Designing a minibinder for Odorant-binding protein 50c

The starting design is a helical minibinder of 66 residues, set against Drosophila Odorant-binding protein 50c.

Target: MLTKCASVIIWLLANILSGSADIDCSQRLQHNTISNCCAKPSLNFEAFRQSCGRFMADNRKSMSPCLYDCIFNVSQTLTGMQLNVENAHRLTERLLGTNKEFVDIYATALENCAANESAMLKYKKRRFYGTENCTLLPLYLGICAAEYVFVHCPSASWTRSRICEEALEYKNTCQCDISGRFCSAKSN

Starting design: QFFSFFAFELFLDMVKEDGEEMEKIFSKNDKIYKIYKKLLKNGKLTEEELRELFEEFMEYLFGDDE

Here is the predicted structure of the unmutated complex.
């Protein structure tokens, strides 16, 4: 009797395991296969070209880590560690234009990321020393917001594939340092 | 953290143009520096090698100061 119940449970688990149940946090996600799981619009930095164009990519130079610091300064999105909520929303409107659903999600993402005081304290002193020097807290917020948008992607924009569902489950189950080198199960 | 498409695009854009800044970032670890020199020499890396460079890039930007 137990053997028959165990066989049914194993068979059901095998059907479930095709997508999600066996997440090993030490087995890293393939980033090039999951980047399109959320059909999010591209960020449009052209509104900032006059002030920040030296940090933008073109056919002669690479994009700088300082681009986000420049954009946040021009838009007055941060004062120290304090996010200006109205300016953050206006920034996302300038970056995403008429895509109001993603404007709202990106603005919420910035608020959520900036509310993490320990992360904000950790990254507020990070600086990049290149052709120009800049602070990296805005870039951290950009990365954190992109992650938030992935996890909170609207259902209409979400690709329901096995790879994408595994990636979402991984993100809900595992935590990683910012480099992605060290990942472990979330503790509860 | 989740490896962001945005952060990876920044890394690809930086690594193709600026040897001095990238030399500074990658010279701290001998294994990583060898991978970086391989990129400079023949322009191609395996996906694992590219990921290792990207992880070092992210650690340089956001890792703990020692």
């Amino acid at each position: 009797m137990l053997t028959k119940c165990a066989s049914v449970i194993i068979w059901l688990l095998a059907n479930i395991l095709s997508g999600s149940a066996d997440i090993d946090c030490s087995q890293r996600l393939q980033h090039n296969t999951i980047s399109n799981c959320c059909a999010k619009p591209s960020l449009n930095f052209e509104a900032f070209r006059q002030s920040c164009g030296r940090f933008m990519a073109d056919n002669r130079k690479s994009m700088s880590p300082c681009l986000y610091d420049c954009i946040f300064n021009v838009s007055q999105t941060l004062t120290g560690m304090q996010l200006n909520v109205e300016n953050a929303h206006r920034l996302t409107e300038r970056l995403l234009g008429t895509n109001k659903e993603f404007v709202d999600i990106y603005a919420t993402a910035l608020e959520n990321c900036a509310a993490n005081e320990s992360a904000m304290l950790k990254y507020k002193k990070r600086r990049f020393y290149g052709t120009e020097n800049c602070t990296l807290l805005p870039l951290y917020l950009g990365i954190c917001a992109a992650e938030y948008v992935f996890v909170h992607c609207p259902s209409a924009s979400w690709t329901r594939s096995r790879i994408c569902e595994e990636a979402l489950e991984y993100k809900n189950t595992c935590q990683c340092d910012i480099s992605g080198r060290f990942c472990s199960a979330k503790s509860n | 953290q989740f490896f962001s498409f945005f952060a990876f695009e920044l890394f690809l854009d930086m690594v193709k143009e600026d040897g001095e800044e990238m030399e500074k970032i990658f010279s701290k670890n001998d294994k990583i520096y060898k991978i970086y020199k391989k990129l400079l020499k023949n322009g191609k890396l395996t996906e694992e090698e590219l990921r290792e460079l990207f992880e070092e890039f992210m650690e340089y930007l956001f890792g703990d100061d020692e």

The binder's first and fourth helices lie along a largely nonpolar stretch of the target that includes Pro65, Phe128, Leu139 and Ile143. Its N-terminal loop reaches toward the target's Leu29 and Lys171, and its acidic tail meets the target's Lys122 and Arg126. All structures and outcomes here are computed, not measured. Each round mutates the incumbent, the best design so far, and is compared with it.

Do Glu47 to His, Arg51 to Gln and Phe62 to Ile raise affinity? No, predicted affinity falls sharply. In helix four, Glu47 touches the target's Gln30, Arg51 its Arg28, and Phe62 its Tyr123, Leu139, Tyr140, Ile143 and Ile178. The variant has no reliable pose, so we cannot assign blame.

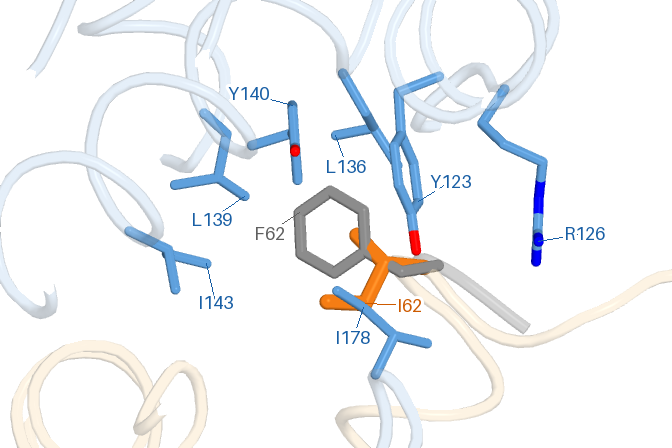
Phe62 to Ile near the target's Tyr123, Tyr140 and Ile143, with the old side chain gray, the new orange and the target's residues blue. Each close-up shows one of several predicted models, with close polar atoms joined by dashes; a bond that most other predictions lack is treated as absent in the text.

Do Met14 to Leu, Phe62 to Met and Asp64 to Asn impair binding? Yes, severely, the prediction says, leaving the pose uncertain. Met14, in helix one, rests on the target's Pro65 and Phe128, while the tail's Asp64 pairs with its Lys122. Losing that charge or the Phe62 ring could each matter.

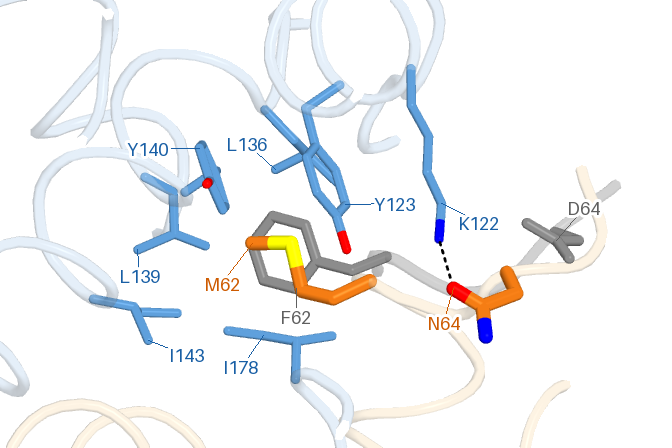
Phe62 to Met and Asp64 to Asn, with the target's Lys122, Tyr123 and Tyr140.

How is binding affected by Ala7 to Arg? Negatively, in the model. The small helix-one alanine sits against the target's Ile143, whereas arginine finds no lasting partner. A long, charged side chain probably fits this greasy spot poorly.

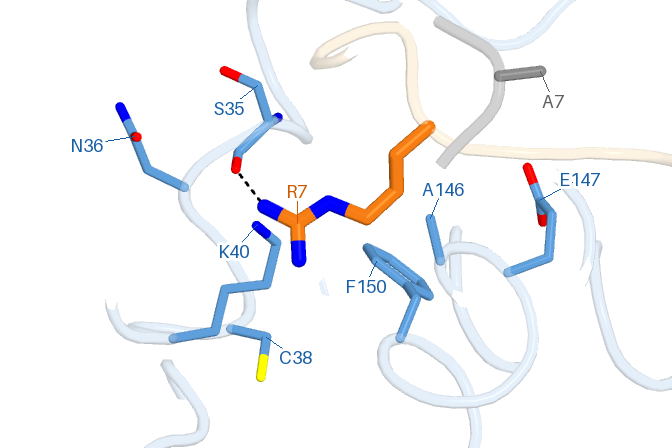
Ala7 to Arg, with the old binder laid onto the new pose, near the target's Ala146, Glu147 and Phe150.

Are Leu10 to Glu, Glu47 to Asp and Phe62 to Glu a gain in affinity? No, they bring a large predicted loss and no trustworthy pose. Leu10, in helix one, lies against the target's Met63, Ser64, Pro65 and Leu139. Putting charges where it and Phe62 make nonpolar contacts is plausibly costly, though neither is tested alone.

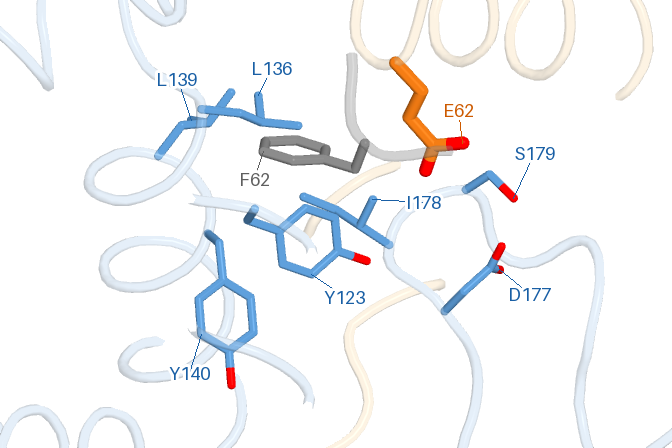
Phe62 to Glu, with the target's Tyr123, Leu139, Tyr140 and Ile178.

Does Glu55 to Gln weaken binding? No, predicted binding is about the same, and the incumbent stays. This helix-four glutamate forms salt bridges with the target's Arg28 and Arg181. Glutamine gives them up but still leans on Arg181, suggesting that the charge adds little.

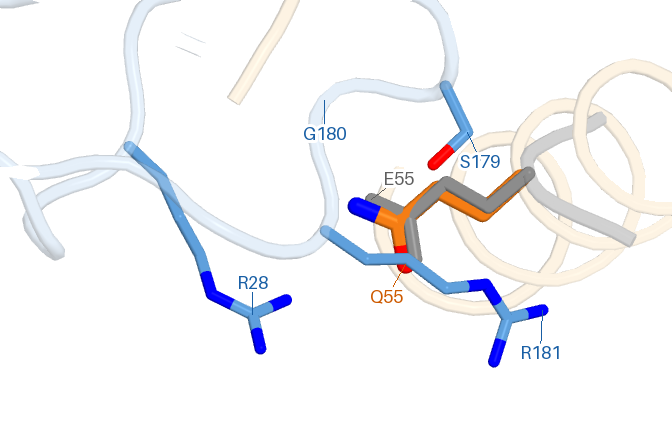
Glu55 to Gln beside the target's Arg28 and Arg181.

What does Leu61 to Glu do to binding? It is predicted to harm it greatly, and no dependable pose emerges. Late in helix four, the leucine nestles against the target's Phe128 and Leu136 while its backbone hydrogen-bonds to Arg126. A carboxylate would probably shed water there with little in return.

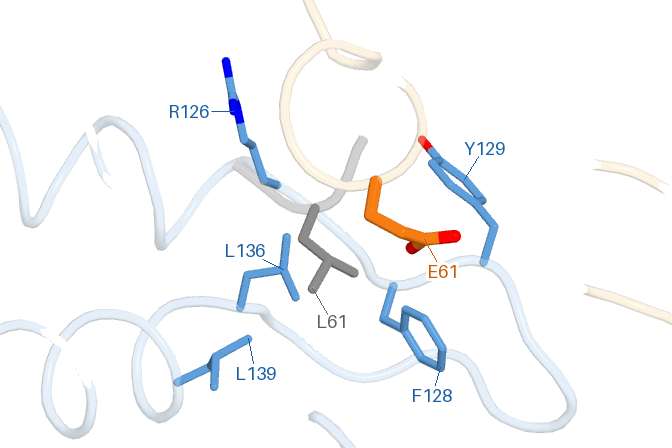
Leu61 to Glu, with the target's Arg126, Phe128 and Leu136.

Is Glu55 to Tyr a gain-of-affinity mutation? Yes, predicted affinity improves, and this becomes the incumbent. Tyrosine trades the salt bridges for packing against the target's Ser179 and Arg181; a flat ring can lie well along an arginine. The binder's Gln1 also gains contacts with the target's Gln27, Tyr170 and Arg181, which may contribute.

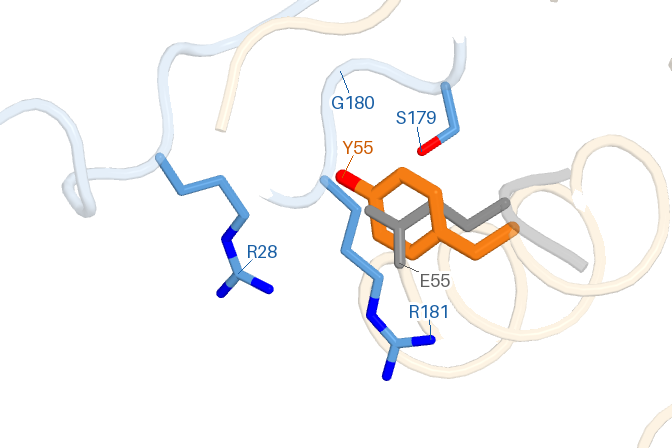
Glu55 to Tyr, with the target's Arg28, Ser179 and Arg181.

Do Tyr55 to Trp, Leu61 to Arg and Asp65 to Ile impair binding? Yes, modelled binding is far weaker, with no settled pose. The tail's Asp65 only grazes the target's Arg126 in the incumbent. Another charge at binder position 61 is a reasonable suspect, but the bulkier ring at 55 could also interfere.

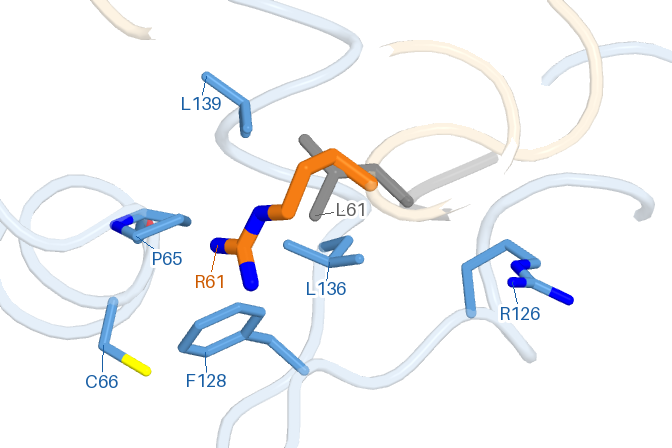
Leu61 to Arg, with the variant laid onto the earlier design's pose, near the target's Phe128, Leu136 and Leu139.

How does binding respond to Phe8 to Leu, Phe62 to Trp and Gly63 to Lys? Very poorly, by prediction, and the pose is again unresolved. Phe8, in helix one, touches the target's His31, and the backbone of Gly63, just past helix four, bonds to its Arg126. Tryptophan may crowd the site, or lysine may repel that arginine.

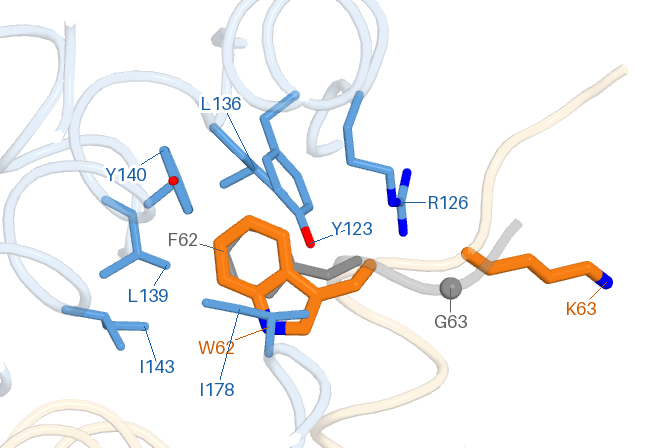
Phe62 to Trp and Gly63 to Lys, with the target's Tyr123, Arg126 and Tyr140.

Do Phe3 to Met, Phe6 to Leu and Asp13 to Phe increase affinity? Yes, computed affinity rises, and all three are carried forward. Met3 keeps the N-terminal loop's contact with the target's His31. In helix one, Leu6 retains the target's Tyr68, Gly142 and Ile143 but lets go of Ala146. Further along, Asp13 touched the target's Ser62 and bonded to the Met63 backbone, whereas Phe13 packs against Ala57 and Met63. That nonpolar contact may help, but the binder's Phe2 also shifts, and no single mutation can be credited.

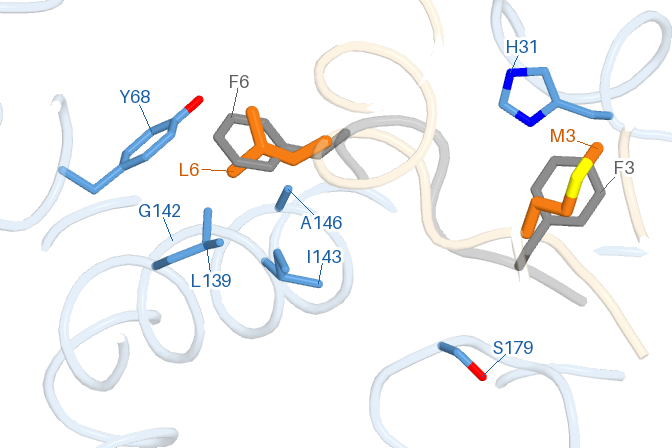
Phe6 to Leu and Phe3 to Met, with the target's His31, Tyr68 and Ile143.

Does Leu10 to Asn impair binding? Yes, predicted binding weakens. Leucine touches the target's Pro65 and Leu139, while asparagine keeps only Leu139. A shorter, polar side chain seems to cover this patch less well.

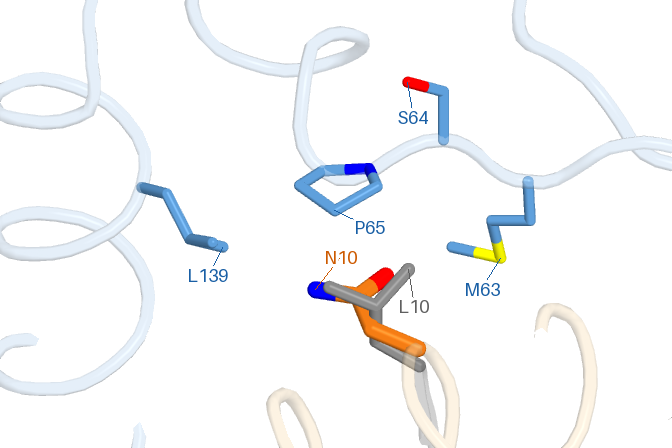
Leu10 to Asn, with the target's Pro65 and Leu139.

How is binding affected by Met3 to Tyr? It is predicted to suffer. Tyrosine leaves the target's His31 and merely brushes Glu147, Lys171 and Ser179, while the binder's Gln1 loses hydrogen bonds. Phenylalanine reached His31 earlier, so a ring alone does not explain this.

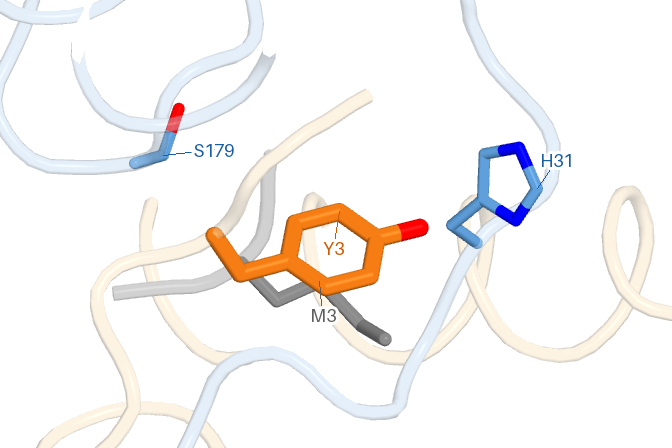
Met3 to Tyr, with the target's His31 and Ser179.

Is Tyr55 to Arg a gain in affinity? No, expected affinity drops steeply. Tyrosine now spans the target's Ser179, Gly180 and Arg181, but arginine touches only Arg181, and the binder's Gln1 again loses hydrogen bonds. Since neutral glutamine was tolerated earlier, repulsion between positive charges is a likely contributor.

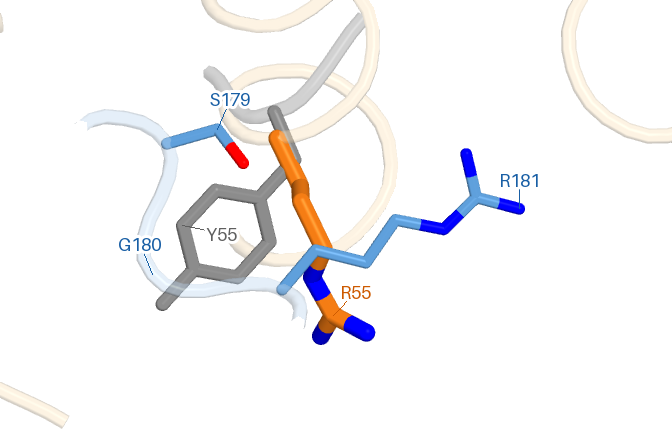
Tyr55 to Arg, with the target's Ser179, Gly180 and Arg181.

Does Gln1 to Met hurt binding? No, modelled binding is left essentially intact, and the incumbent remains. Methionine loses the hydrogen bond to the target's Arg181 backbone, yet keeps the packing on Arg28 and Arg181 and the main-chain bonds to Gln27, Leu29 and Tyr170. This terminal residue appears to work largely through its backbone.

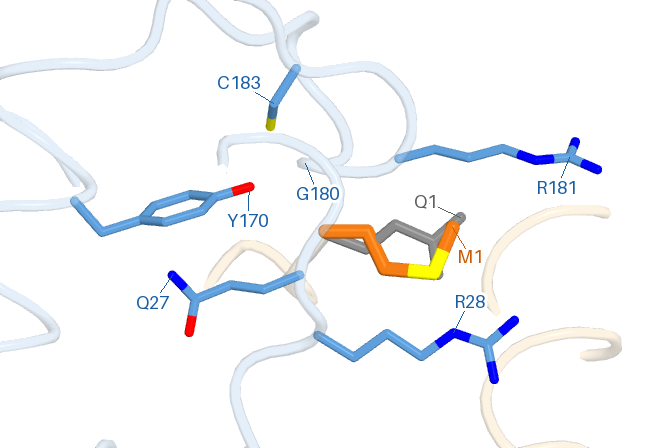
Gln1 to Met, with the target's Gln27, Arg28, Tyr170 and Arg181.

And how does binding fare with Phe2 to Gln? Far worse, the model says. This loop phenylalanine sits among the target's Leu29, Glu147, Tyr170, Lys171, Cys176, Gly180 and Cys183. Glutamine still packs on Leu29 and Cys176 and adds a hydrogen bond to Lys171, which apparently cannot replace the ring's broad contact.

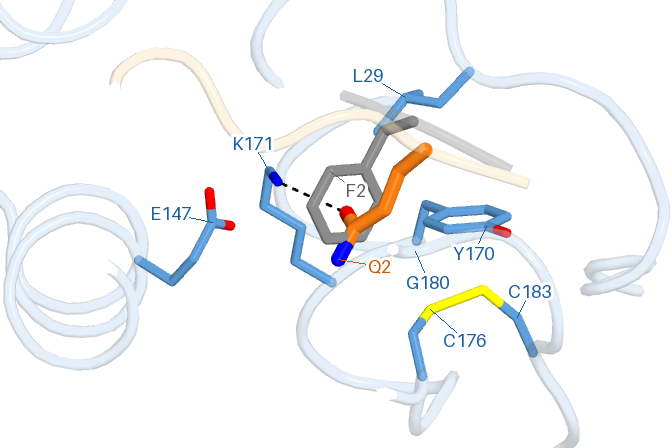
Phe2 to Gln, with the target's Leu29, Tyr170, Lys171 and Cys176.

Do Phe2 to Tyr, Phe62 to Met and Asp65 to Asn improve affinity? No, predicted affinity is much lower. Tyr2 retains only the target's Leu29, Glu147 and Lys171. Met62 keeps the target's Tyr123 and Tyr140 but loses the neighboring leucines and isoleucines, and Asn65 gives up a salt bridge to its Arg126. Any of these losses could contribute.

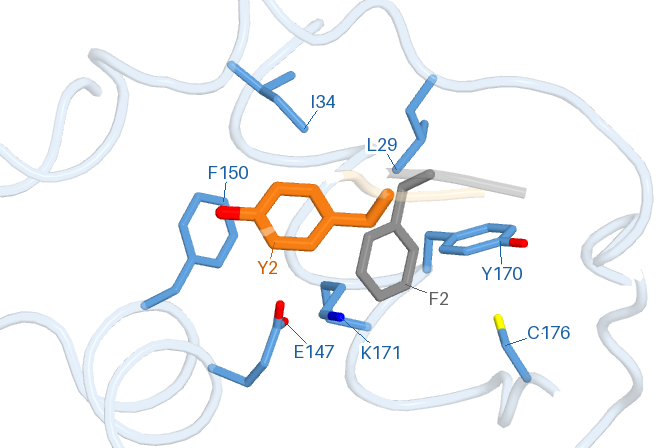
Phe2 to Tyr, with the target's Leu29, Glu147 and Lys171.

Do Ser4 to Phe, Glu48 to Leu and Met58 to Gln impair binding? Yes, greatly, by prediction, and no convincing pose remains. The loop's Ser4 hydrogen-bonds to the target's backbone at Ile178 and Ser179, which a phenyl side chain cannot do. In helix four, Glu48 pairs with the target's Arg28 and Met58 rests on its Ile178 and Ser179, so the cause stays open.

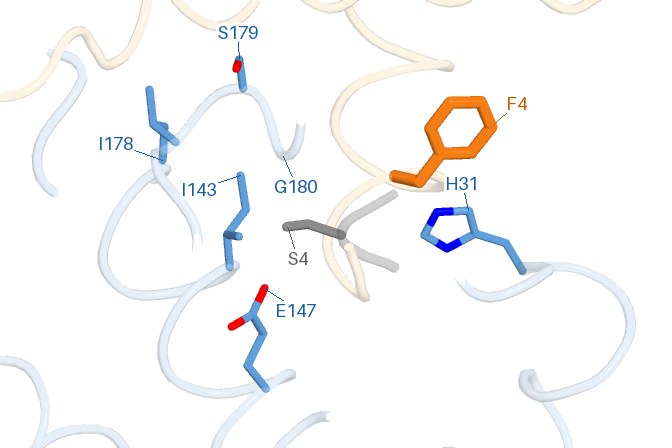
Ser4 to Phe, with the target's Ile178, Ser179 and Gly180.

How is binding affected by Ser4 to Asp, Leu6 to Val and Tyr60 to Leu? Computed binding falls a long way. Asp4 holds no stable contact, and the shorter Val6 reaches only the target's Tyr68. Leu60, in helix four, keeps the backbone bond to the target's Arg126 but loses tyrosine's packing on Phe128. These effects cannot be separated.

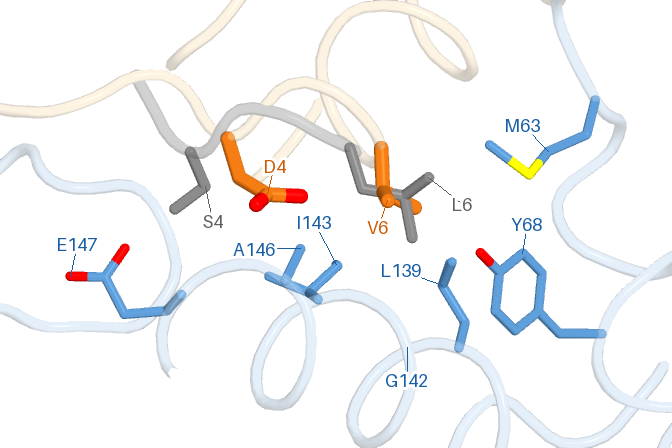
Ser4 to Asp and Leu6 to Val, with the target's Tyr68, Ile143 and Glu147.

The best design overall carries Phe3 to Met, Phe6 to Leu, Asp13 to Phe and Glu55 to Tyr. It is predicted to bind far better than the start, with a confidently modelled interface.

Final design: QFMSFLAFELFLFMVKEDGEEMEKIFSKNDKIYKIYKKLLKNGKLTEEELRELFYEFMEYLFGDDE

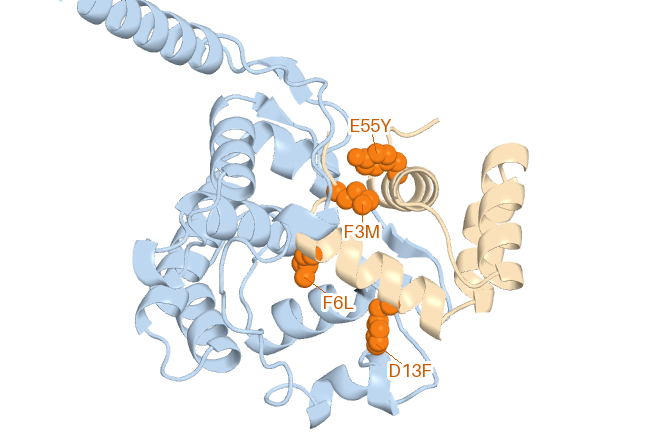
The whole final complex, with the target pale blue, the binder pale orange and side chains that differ from the start as orange spheres.

So what does this target want? The predictions favor nonpolar side chains at the heart of the binder's interface: phenylalanine at 2, a small residue at 7, and leucine at 10 and 61. They favor tyrosine at 55, against the target's Arg181, and methionine over tyrosine at 3, while position 1 tolerates glutamine or methionine. Met3, Leu6 and Phe13 are favored as a set. Phe62, with its wide nonpolar contact, and Ser4, with its hydrogen bonds, look worth keeping, although both were only changed alongside other residues. The predictions argue against charge at 7 or 61, polar replacements at 2 or 10, and a positive residue at 55 facing the target's arginines.